# Editing an antibody Fv against SdhE

The target is the FAD assembly factor SdhE from Alphaproteobacteria.

Target sequence: MTLDHMRLPGNRQAGGKMEEHEERLRKLRMRSWRRGIKEMDLILGPFSDSEIEAMSPADLDLYEVLLNENDQDLYPWITARFSGNHPGPEQFSALLDRVADFARDRLAKKN

Starting Fv, each chain numbered sequentially (H: heavy, L: light; target residues unprefixed): VH: EVQLQQSGPELVKPGASVKISCKASGYTFTKLKMNWMKQSPEKSLEWIGEIKPSTGSTTDNQKFKAKATLTVDKSSSTAYMQLKSLTSEDSAVYYCARDGLKYWGQGTSVTVSS VL: DIVLTQSPASLAVSLGQRATISCRASESVAWGDVNLLQWYQQKPGQPPKVLIYAGSNLASGVPARFSGSGSGTDFSLNIHPVEEDDIAMYFCQQDLLWPYTFGGGTKLEIK

Predicted starting complex, target first:
């Protein structure tokens, strides 16, 4: 993604590509927080808030594809990783590992 | 086949340091955390801490924070644990285990003799 | 720290009968419907081997005569029928919160 020179609020023309990217991130965060299972909100929501801004374009594309999976599949794929099992499609394996690791650290810290 | 191969037994004097290695194979070393455990004859298993090989970031059991230092060498797919200022209470078998504690190394016996 | 209390400390069971080992946690080890509680078998001179993960899931390659049950704070490992090969130490372990902790162990013998 190419960034234009950033502008201050009130200048619509120079911010087109930056605004498009930020809008994509906002939509992905919304999809991450609005799941069919509340536990999936708590897994994907915080991950998206923390991790997706820094993703490469390829990783962000893969994340978007992952979000198309239903929670009945995602939930066991992710939670099985809490116990050292790595189910799910190979194309998602590294991403699921990263999501599960983030969730585990966040949960394990909670006092 | 996932394998975790640990370094051999150590006989050391009080006050010395020892560095235990754990070489991983059968999976991508940088993708998964490595854990370390202590098992002494008179105690249950104790979790020492974990390290993320990709970043070197650690989370340590506070009980062992001053005793144990966890590191990795990504190029050799090897995790290390250094134990310092050894006393007889550090005599134990030490294990590495992959994330989720599903795959364990064979153990490294450390004996601290006065 | 979450304290795991196993009982009994030692158990003698006739071949072919049922062995039941209890693990009680000082606070819940559940997140949603996932119980972050494992059972391990350890024979002399060997590392622990996982039998049950996430409270009730049988690990790959483990015989079906092993089973786990319970939730929250109270868990059981059942072995039925008990065989000679089952002489070992058994440990429960939680990985919900740092530091991860283990039960004190139960020695199983054949009488």
């Amino acid at each position: 993604m190419t960034l234009d020179h950033m502008r201050l609020p009130g200048n619509r023309q120079a911010g087109g590509k930056m605004e498009e990217h930020e809008e994509r991130l906002r939509k992905l965060r919304m999809r991450s927080w609005r799941r069919g299972i509340k536990e999936m909100d708590l897994i994907l929501g915080p991950f998206s808030d923390s991790e997706i801004e820094a993703m490469s374009p390829a990783d962000l594309d893969l994340y978007e594809v992952l979000l198309n999976e239903n929670d009945q599949d995602l939930y066991p794929w992710i939670t099985a990783r809490f116990s050292g099992n790595h189910p799910g499609p190979e194309q998602f394996s590294a991403l699921l590992d990263r999501v599960a690791d983030f969730a585990r650290d966040r949960l394990a810290k909670k006092n | 086949e996932v394998q975790l191969q640990q370094s051999g037994p150590e006989l050391v004097k009080p006050g010395a340091s020892v560095k235990i290695s754990c070489k991983a194979s059968g999976y991508t070393f940088t993708k998964l955390k490595m854990n370390w455990m202590k098992q002494s004859p008179e105690k249950s298993l104790e979790w020492i801490g974990e390290i993320k090989p990709s970043t070197g970031s650690t989370t340590d059991n506070q009980k062992f924070k001053a005793k144990a230092t966890l590191t990795v060498d990504k190029s050799s797919s090897t995790a290390y644990m250094q134990l310092k200022s050894l006393t007889s209470e550090d005599s134990a078998v030490y294990y590495c285990a992959r994330d989720g504690l599903k795959y364990w190394g064979q153990g490294t016996s450390v004996t601290v003799s006065s | 720290d979450i304290v795991l209390t196993q009982s009994p400390a030692s158990l003698a069971v006739s071949l072919g009968q049922r062995a039941t080992i209890s693990c009680r946690a000082s606070e819940s080890v559940a997140w949603g419907d996932v119980n972050l509680l494992q059972w391990y078998q350890q024979k002399p001179g060997q590392p622990p081997k996982v039998l049950i993960y996430a409270g009730s899931n049988l690990a790959s390659g483990v015989p079906a005569r092993f089973s786990g049950s319970g939730s929250g704070t109270d868990f059981s490992l059942n072995i039925h029928p008990v065989e000679e090969d089952d002489i070992a130490m058994y440990f429960c372990q939680q990985d919900l919160l740092w530091p991860y902790t283990f039960g004190g162990g139960t020695k199983l013998e054949i009488k």

All structures and binding effects here are computed, and none has been tested experimentally.

## Variant 1

Q: With H: aspartate 99 to glycine, L: tryptophan 31 to phenylalanine and L: tryptophan 98 to tyrosine, is predicted binding better, worse or the same?

A: Better, so this becomes the template for further edits. In CDR-L1, L:Phe31 gives up Phe82 but still nestles against Glu39, Leu42, Ile43 and Leu107. In CDR-L3, L:Tyr98 loses Asp105 but keeps Ala108 and Lys109. H:Asp99 only grazed Gly84, so glycine sacrifices little. The contacts do not explain the gain or single out an edit.

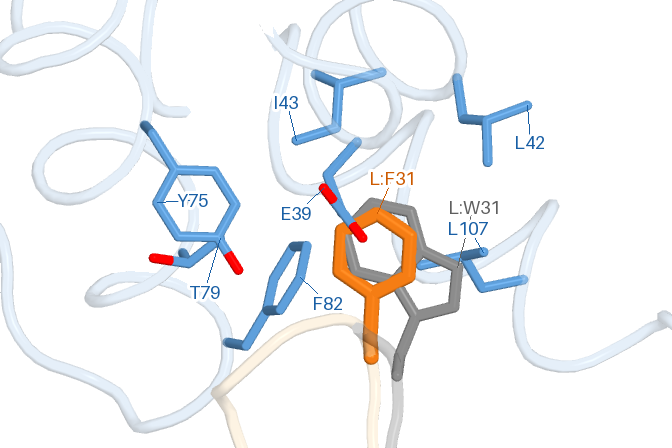
L: tryptophan 31 to phenylalanine near Leu42, Ile43 and Leu107, with the old side chain gray, the new orange and target residues blue. Only one of the repeated predictions is pictured each time, with dashes for its possible hydrogen bonds; the text counts only contacts that most of the models share.

## Variant 2

Q: Does H: lysine 52 to histidine strengthen or weaken the modeled complex?

A: It weakens it. In CDR-H2, the lysine forms salt bridges with Asp101 and Asp105, whereas histidine manages only a hydrogen bond to Asp101. A shorter, mostly neutral side chain probably suits this acidic pair less well.

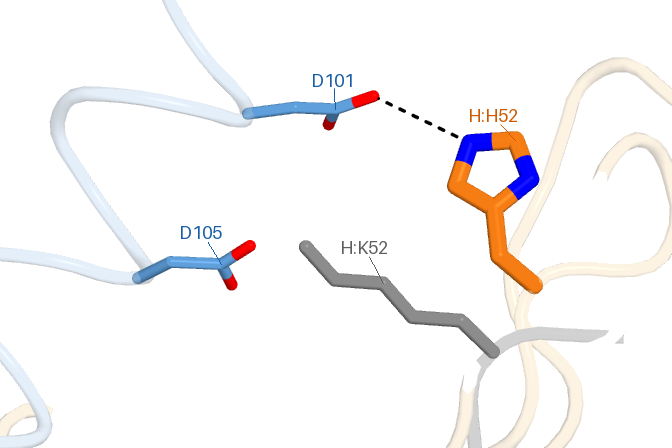
H: lysine 52 to histidine beside Asp101 and Asp105.

## Variant 3

Q: Do L: phenylalanine 31 to leucine, glycine 32 to arginine, valine 34 to leucine and leucine 97 to phenylalanine weaken predicted binding?

A: Yes, greatly, and no reliable pose emerges. In the template, L:Phe31 covers a largely hydrophobic patch, L:Gly32 skims Glu39 and Tyr75, L:Val34 rests on Thr79, and L:Leu97 meets Ala108, Lys110 and Asn111. Three changes within CDR-L1 may spoil its fit.

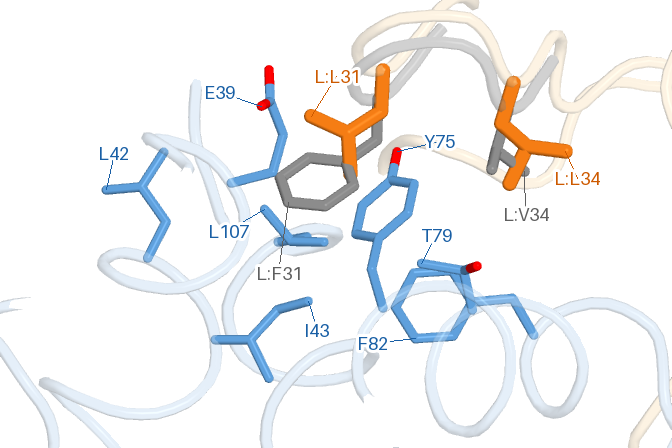
L: phenylalanine 31 to leucine and valine 34 to leucine, overlaid on the template pose near Leu42, Ile43 and Thr79.

## Variant 4

Q: How does predicted binding compare after L: phenylalanine 31 to tryptophan and leucine 97 to arginine?

A: It is far worse, with no dependable pose. Both edits replace nonpolar packing residues with larger ones. Yet the starting design accommodates L:Trp31, so size alone is a poor explanation, and the cause stays unclear.

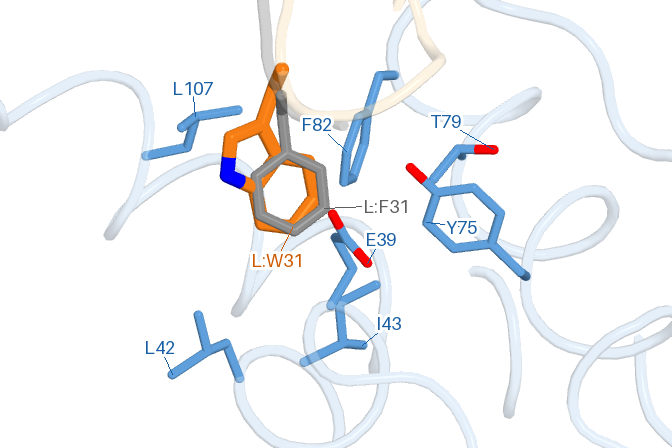
L: phenylalanine 31 to tryptophan near Leu42, Ile43, Phe82 and Leu107.

## Variant 5

Q: Do L: leucine 36 to phenylalanine and leucine 97 to arginine strengthen or weaken the modeled complex?

A: They strengthen it, and both enter the template. L:Leu36 touches Arg104, while the larger ring also reaches Phe82, plausibly adding aromatic packing. L:Arg97 trades leucine's packing for a hydrogen bond to the Leu107 backbone. Arginine here therefore cannot, by itself, account for variant 4.

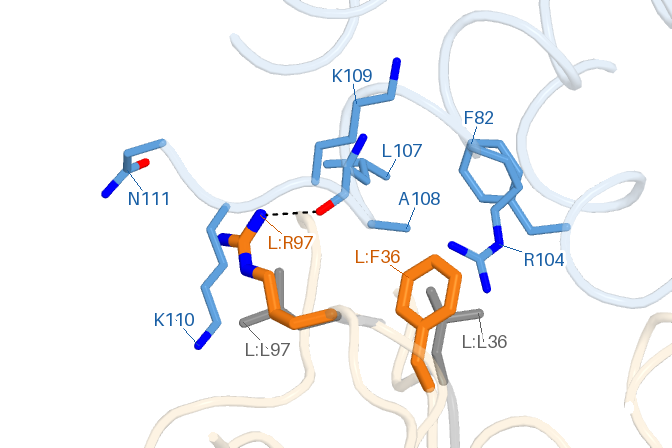
L: leucine 36 to phenylalanine and leucine 97 to arginine among Phe82, Arg104 and Leu107.

## Variant 6

Q: Does L: aspartate 33 to asparagine make this a weaker predicted binder?

A: No, it is about the same, and the template stands. Both residues hydrogen-bond to Tyr75 through backbone and side chain, suggesting that the charge is dispensable.

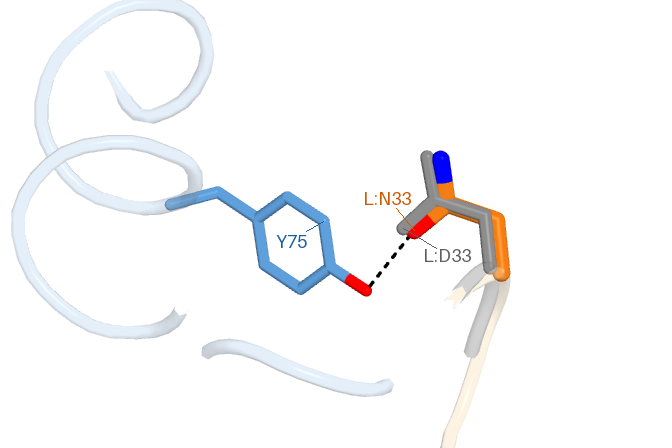
L: aspartate 33 to asparagine beside Tyr75.

## Variant 7

Q: Is L: tyrosine 98 to threonine predicted to be better, worse or the same?

A: About the same, so tyrosine stays. Threonine loses the packing on Ala108 and Lys109 but keeps the backbone-to-backbone hydrogen bond with Ala108 and adds another to that backbone. The main chain may matter more here than the ring.

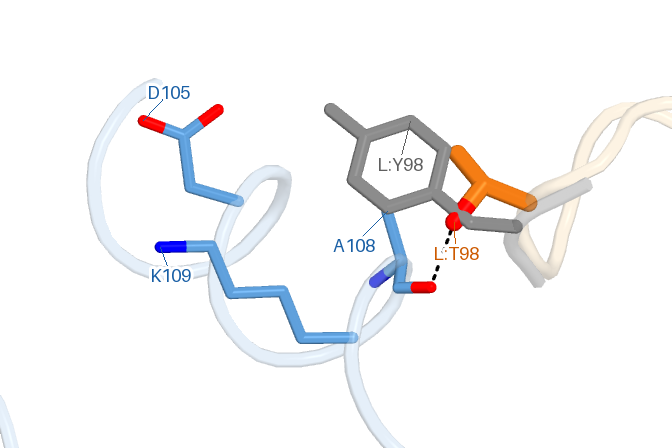
L: tyrosine 98 to threonine near Ala108 and Lys109.

## Variant 8

Q: Do L: aspartate 95 to asparagine and tyrosine 98 to glutamate strengthen or weaken the modeled complex?

A: They weaken it greatly. In CDR-L3, L:Asn95 keeps the backbone hydrogen bond to Arg104 and gains one to the Phe82 backbone, but loses aspartate's salt bridge with Arg104. L:Glu98 holds Ala108 and forms a salt bridge with Lys109. The lost Arg104 pairing may outweigh these gains, though neither edit is tested alone.

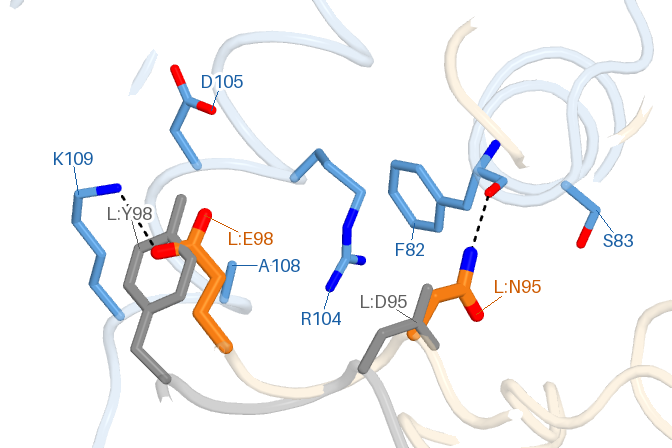
L: aspartate 95 to asparagine and tyrosine 98 to glutamate near Arg104, Ala108 and Lys109.

## Variant 9

Q: Do H: lysine 31 to isoleucine, with L: phenylalanine 31 to serine, glycine 32 to asparagine and phenylalanine 36 to asparagine, weaken predicted binding?

A: Yes, severely, leaving the pose uncertain. H:Lys31 and L:Gly32 make only glancing contacts in the template. The likelier cost is replacing both rings with small polar groups, which are poorly suited to covering Leu42, Ile43, Phe82 and Leu107.

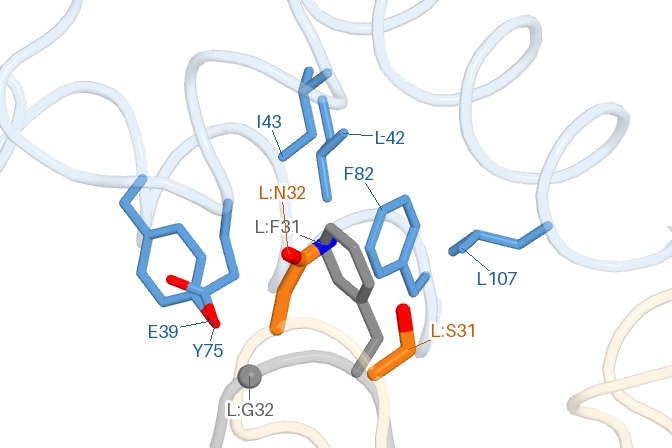
L: phenylalanine 31 to serine and glycine 32 to asparagine, overlaid on the template pose near Glu39, Leu42 and Ile43.

## Variant 10

Q: How does predicted binding compare after L: phenylalanine 31 to glutamate, aspartate 33 to serine, arginine 97 to isoleucine and tyrosine 98 to arginine?

A: It is far worse, without a trustworthy pose. On the template's geometry, L:Glu31 would face Glu39 and hydrophobic residues, and L:Arg98 would face Lys109, so like charges may repel. The other edits put hydrogen bonds to Tyr75 and Leu107 at risk.

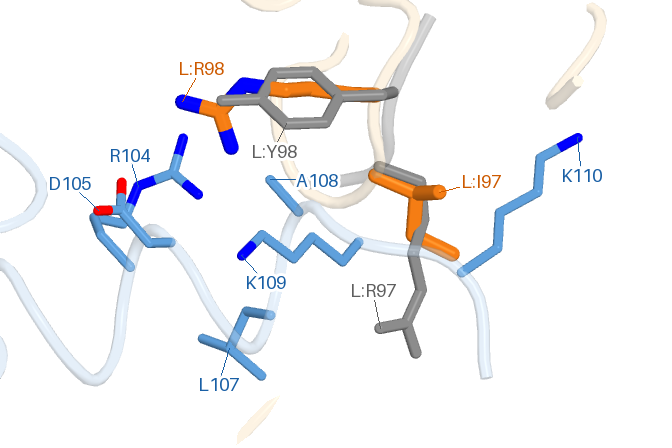
L: arginine 97 to isoleucine and tyrosine 98 to arginine, overlaid on the template pose near Leu107, Ala108 and Lys109.

## Variant 11

Q: Does L: arginine 97 to phenylalanine strengthen or weaken the modeled complex?

A: It weakens it. The ring lies against Leu107, Ala108 and Lys110 but cannot make arginine's hydrogen bond to the Leu107 backbone. This helix end, where backbone carbonyls tend to be exposed, seems to prefer a positive donor.

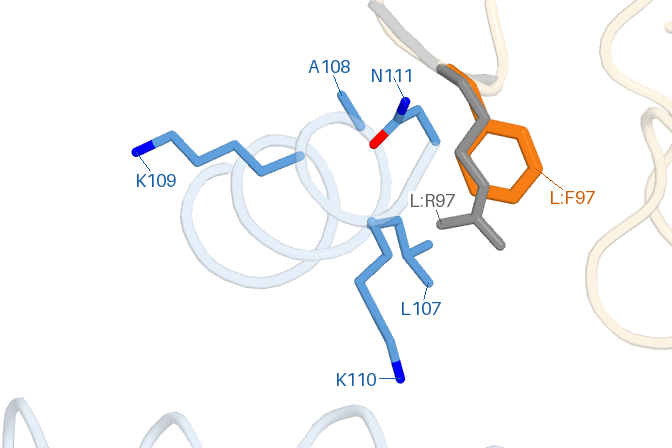
L: arginine 97 to phenylalanine beside Leu107, Ala108 and Lys110.

## Variant 12

Q: Do L: phenylalanine 31 to leucine and phenylalanine 36 to leucine weaken predicted binding?

A: Yes, greatly, and no convincing pose is found. Leucine is hydrophobic too, but may fill less of the surface spanning Leu42, Ile43, Phe82 and Leu107. Earlier templates tolerate L:Leu36, which points toward L:Leu31 or the combination.

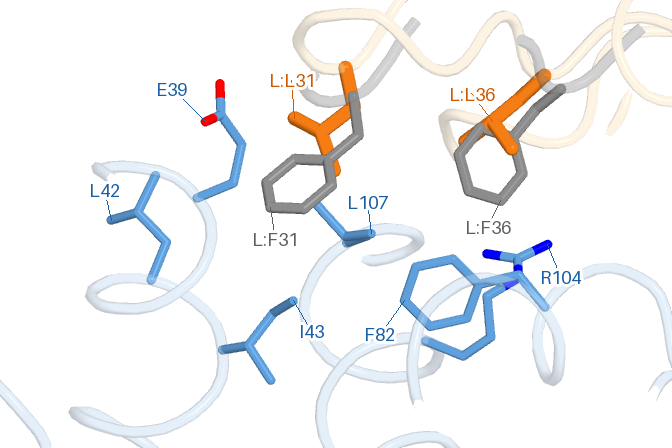
L: phenylalanines 31 and 36 to leucine, overlaid on the template pose near Ile43, Phe82 and Leu107.

## Variant 13

Q: With L: aspartate 33 to asparagine and tyrosine 98 to valine, is predicted binding better, worse or the same?

A: About the same, so neither is kept. L:Asn33 preserves the Tyr75 bonds. L:Val98 retains packing and the backbone bond with Ala108 but loses Lys109, which H:Thr59 now touches. Again the ring appears optional.

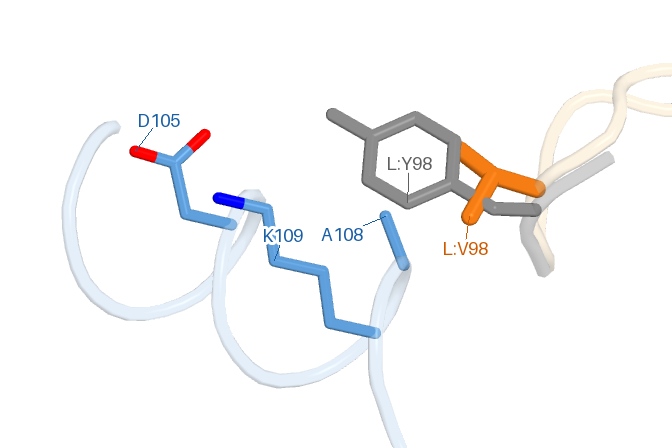
L: tyrosine 98 to valine near Ala108 and Lys109.

## Variant 14

Q: Does H: glycine 100 to threonine strengthen or weaken the modeled complex?

A: It strengthens it and joins the template. Glycine makes no lasting contact from CDR-H3, whereas threonine sits against Ser83, perhaps filling a gap or steadying the loop. The gain comes even though H:Lys52 loses its salt bridge with Asp101.

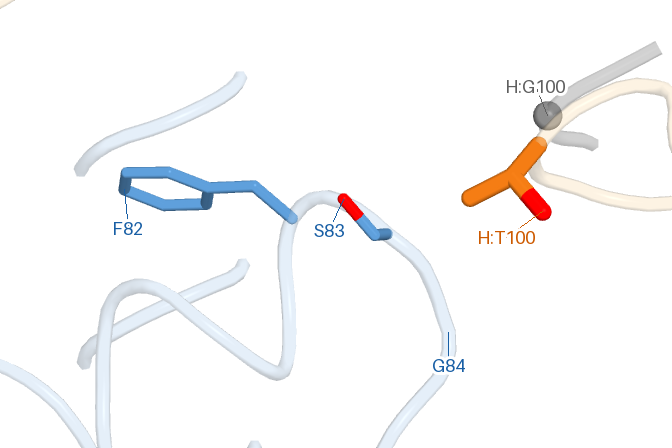
H: glycine 100 to threonine near Phe82, Ser83 and Gly84.

## Variant 15

Q: Do H: lysine 52 to arginine and leucine 101 to phenylalanine, with L: leucine 96 to phenylalanine and tyrosine 100 to phenylalanine, weaken predicted binding?

A: No, they strengthen it, and all are carried forward. H:Arg52 bridges both Asp101 and Asp105, where lysine had retained only Asp105. L:Phe100 settles against Ala108, which tyrosine merely brushed. L:Phe96 stays on Leu107 but loses a backbone bond with Ala108, and neither residue at H:101 steadily touches the target. Arginine's broad charged group may help, but the credit cannot be divided.

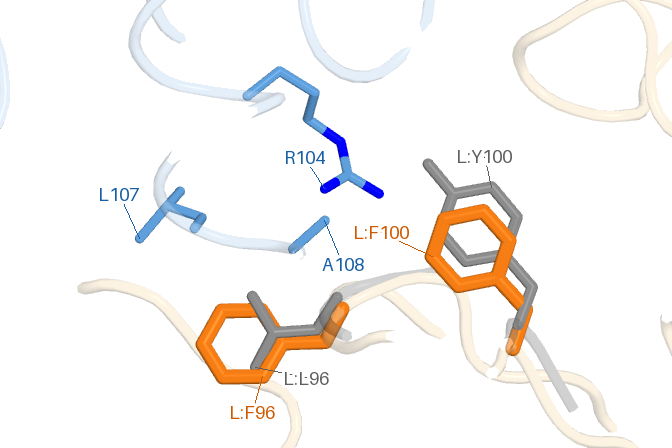
L: leucine 96 to phenylalanine and tyrosine 100 to phenylalanine near Arg104, Leu107 and Ala108.

## Variant 16

Q: How does predicted binding compare after H: lysine 33 to serine, with L: aspartate 33 to serine, phenylalanine 36 to leucine and tyrosine 53 to valine?

A: It is far worse, and the pose is unresolved. In the template, H:Lys33 pairs with Asp105, L:Asp33 bonds to Tyr75, L:Phe36 contacts Phe82, Arg104 and Leu107, and framework L:Tyr53 leans on Ser83. Shrinking all four probably removes too much support.

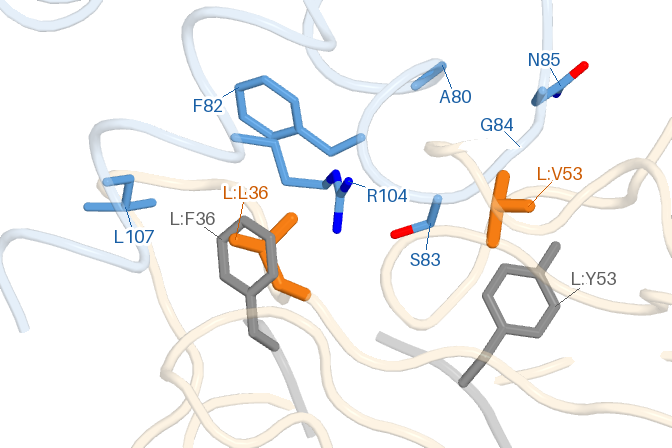
L: phenylalanine 36 to leucine and tyrosine 53 to valine near Phe82, Ser83 and Arg104.

## Variant 17

Q: Do H: threonine 100 to valine, with L: phenylalanine 31 to leucine and phenylalanine 36 to tryptophan, strengthen or weaken the modeled complex?

A: They weaken it greatly, giving no credible pose. Valine removes a hydroxyl near Ser83, tryptophan may crowd Phe82 and Arg104, and leucine may underfill the Leu42 and Ile43 patch. L:Leu31 recurs from variants 3 and 12, making it a suspect.

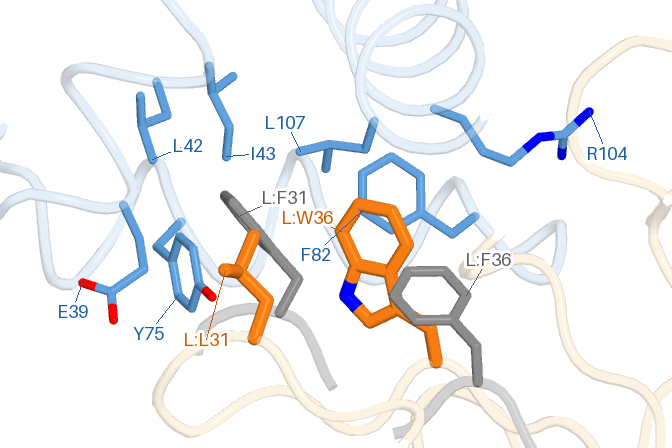
L: phenylalanine 31 to leucine and phenylalanine 36 to tryptophan near Ile43, Phe82 and Arg104.

## What SdhE wants from a binder

The best design is variant 15, which has a confidently modeled interface and far better predicted binding than the start.

Final sequences: VH: EVQLQQSGPELVKPGASVKISCKASGYTFTKLKMNWMKQSPEKSLEWIGEIRPSTGSTTDNQKFKAKATLTVDKSSSTAYMQLKSLTSEDSAVYYCARGTFKYWGQGTSVTVSS VL: DIVLTQSPASLAVSLGQRATISCRASESVAFGDVNFLQWYQQKPGQPPKVLIYAGSNLASGVPARFSGSGSGTDFSLNIHPVEEDDIAMYFCQQDFRYPFTFGGGTKLEIK

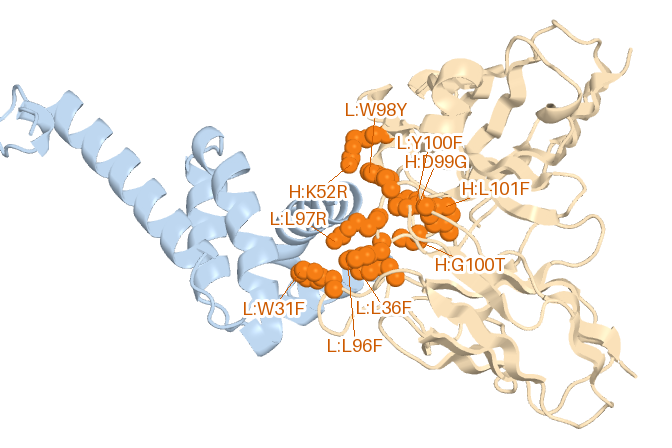
The final complex, with SdhE pale blue, the Fv pale orange and side chains that differ from the start as orange spheres.

The predictions favor phenylalanines at L:31 and L:36, covering Leu42, Ile43, Phe82 and Leu107. They favor positive residues at H:33 and H:52 facing Asp105 and Asp101, aspartate at L:95 opposite Arg104, arginine at L:97 bonding to the target's backbone, and threonine at H:100 against Ser83. The best model also packs L:Phe96 and L:Phe100 against Leu107 and Ala108.

There is latitude at L:33, where aspartate or asparagine bonds to Tyr75, and at L:98, where tyrosine, threonine or valine keeps the backbone bond with Ala108.

The predictions disfavor histidine at H:52 and phenylalanine at L:97. They also caution against neutralizing L:Asp95, charging L:98 or replacing either CDR-L1 phenylalanine, although that evidence comes only from combined edits.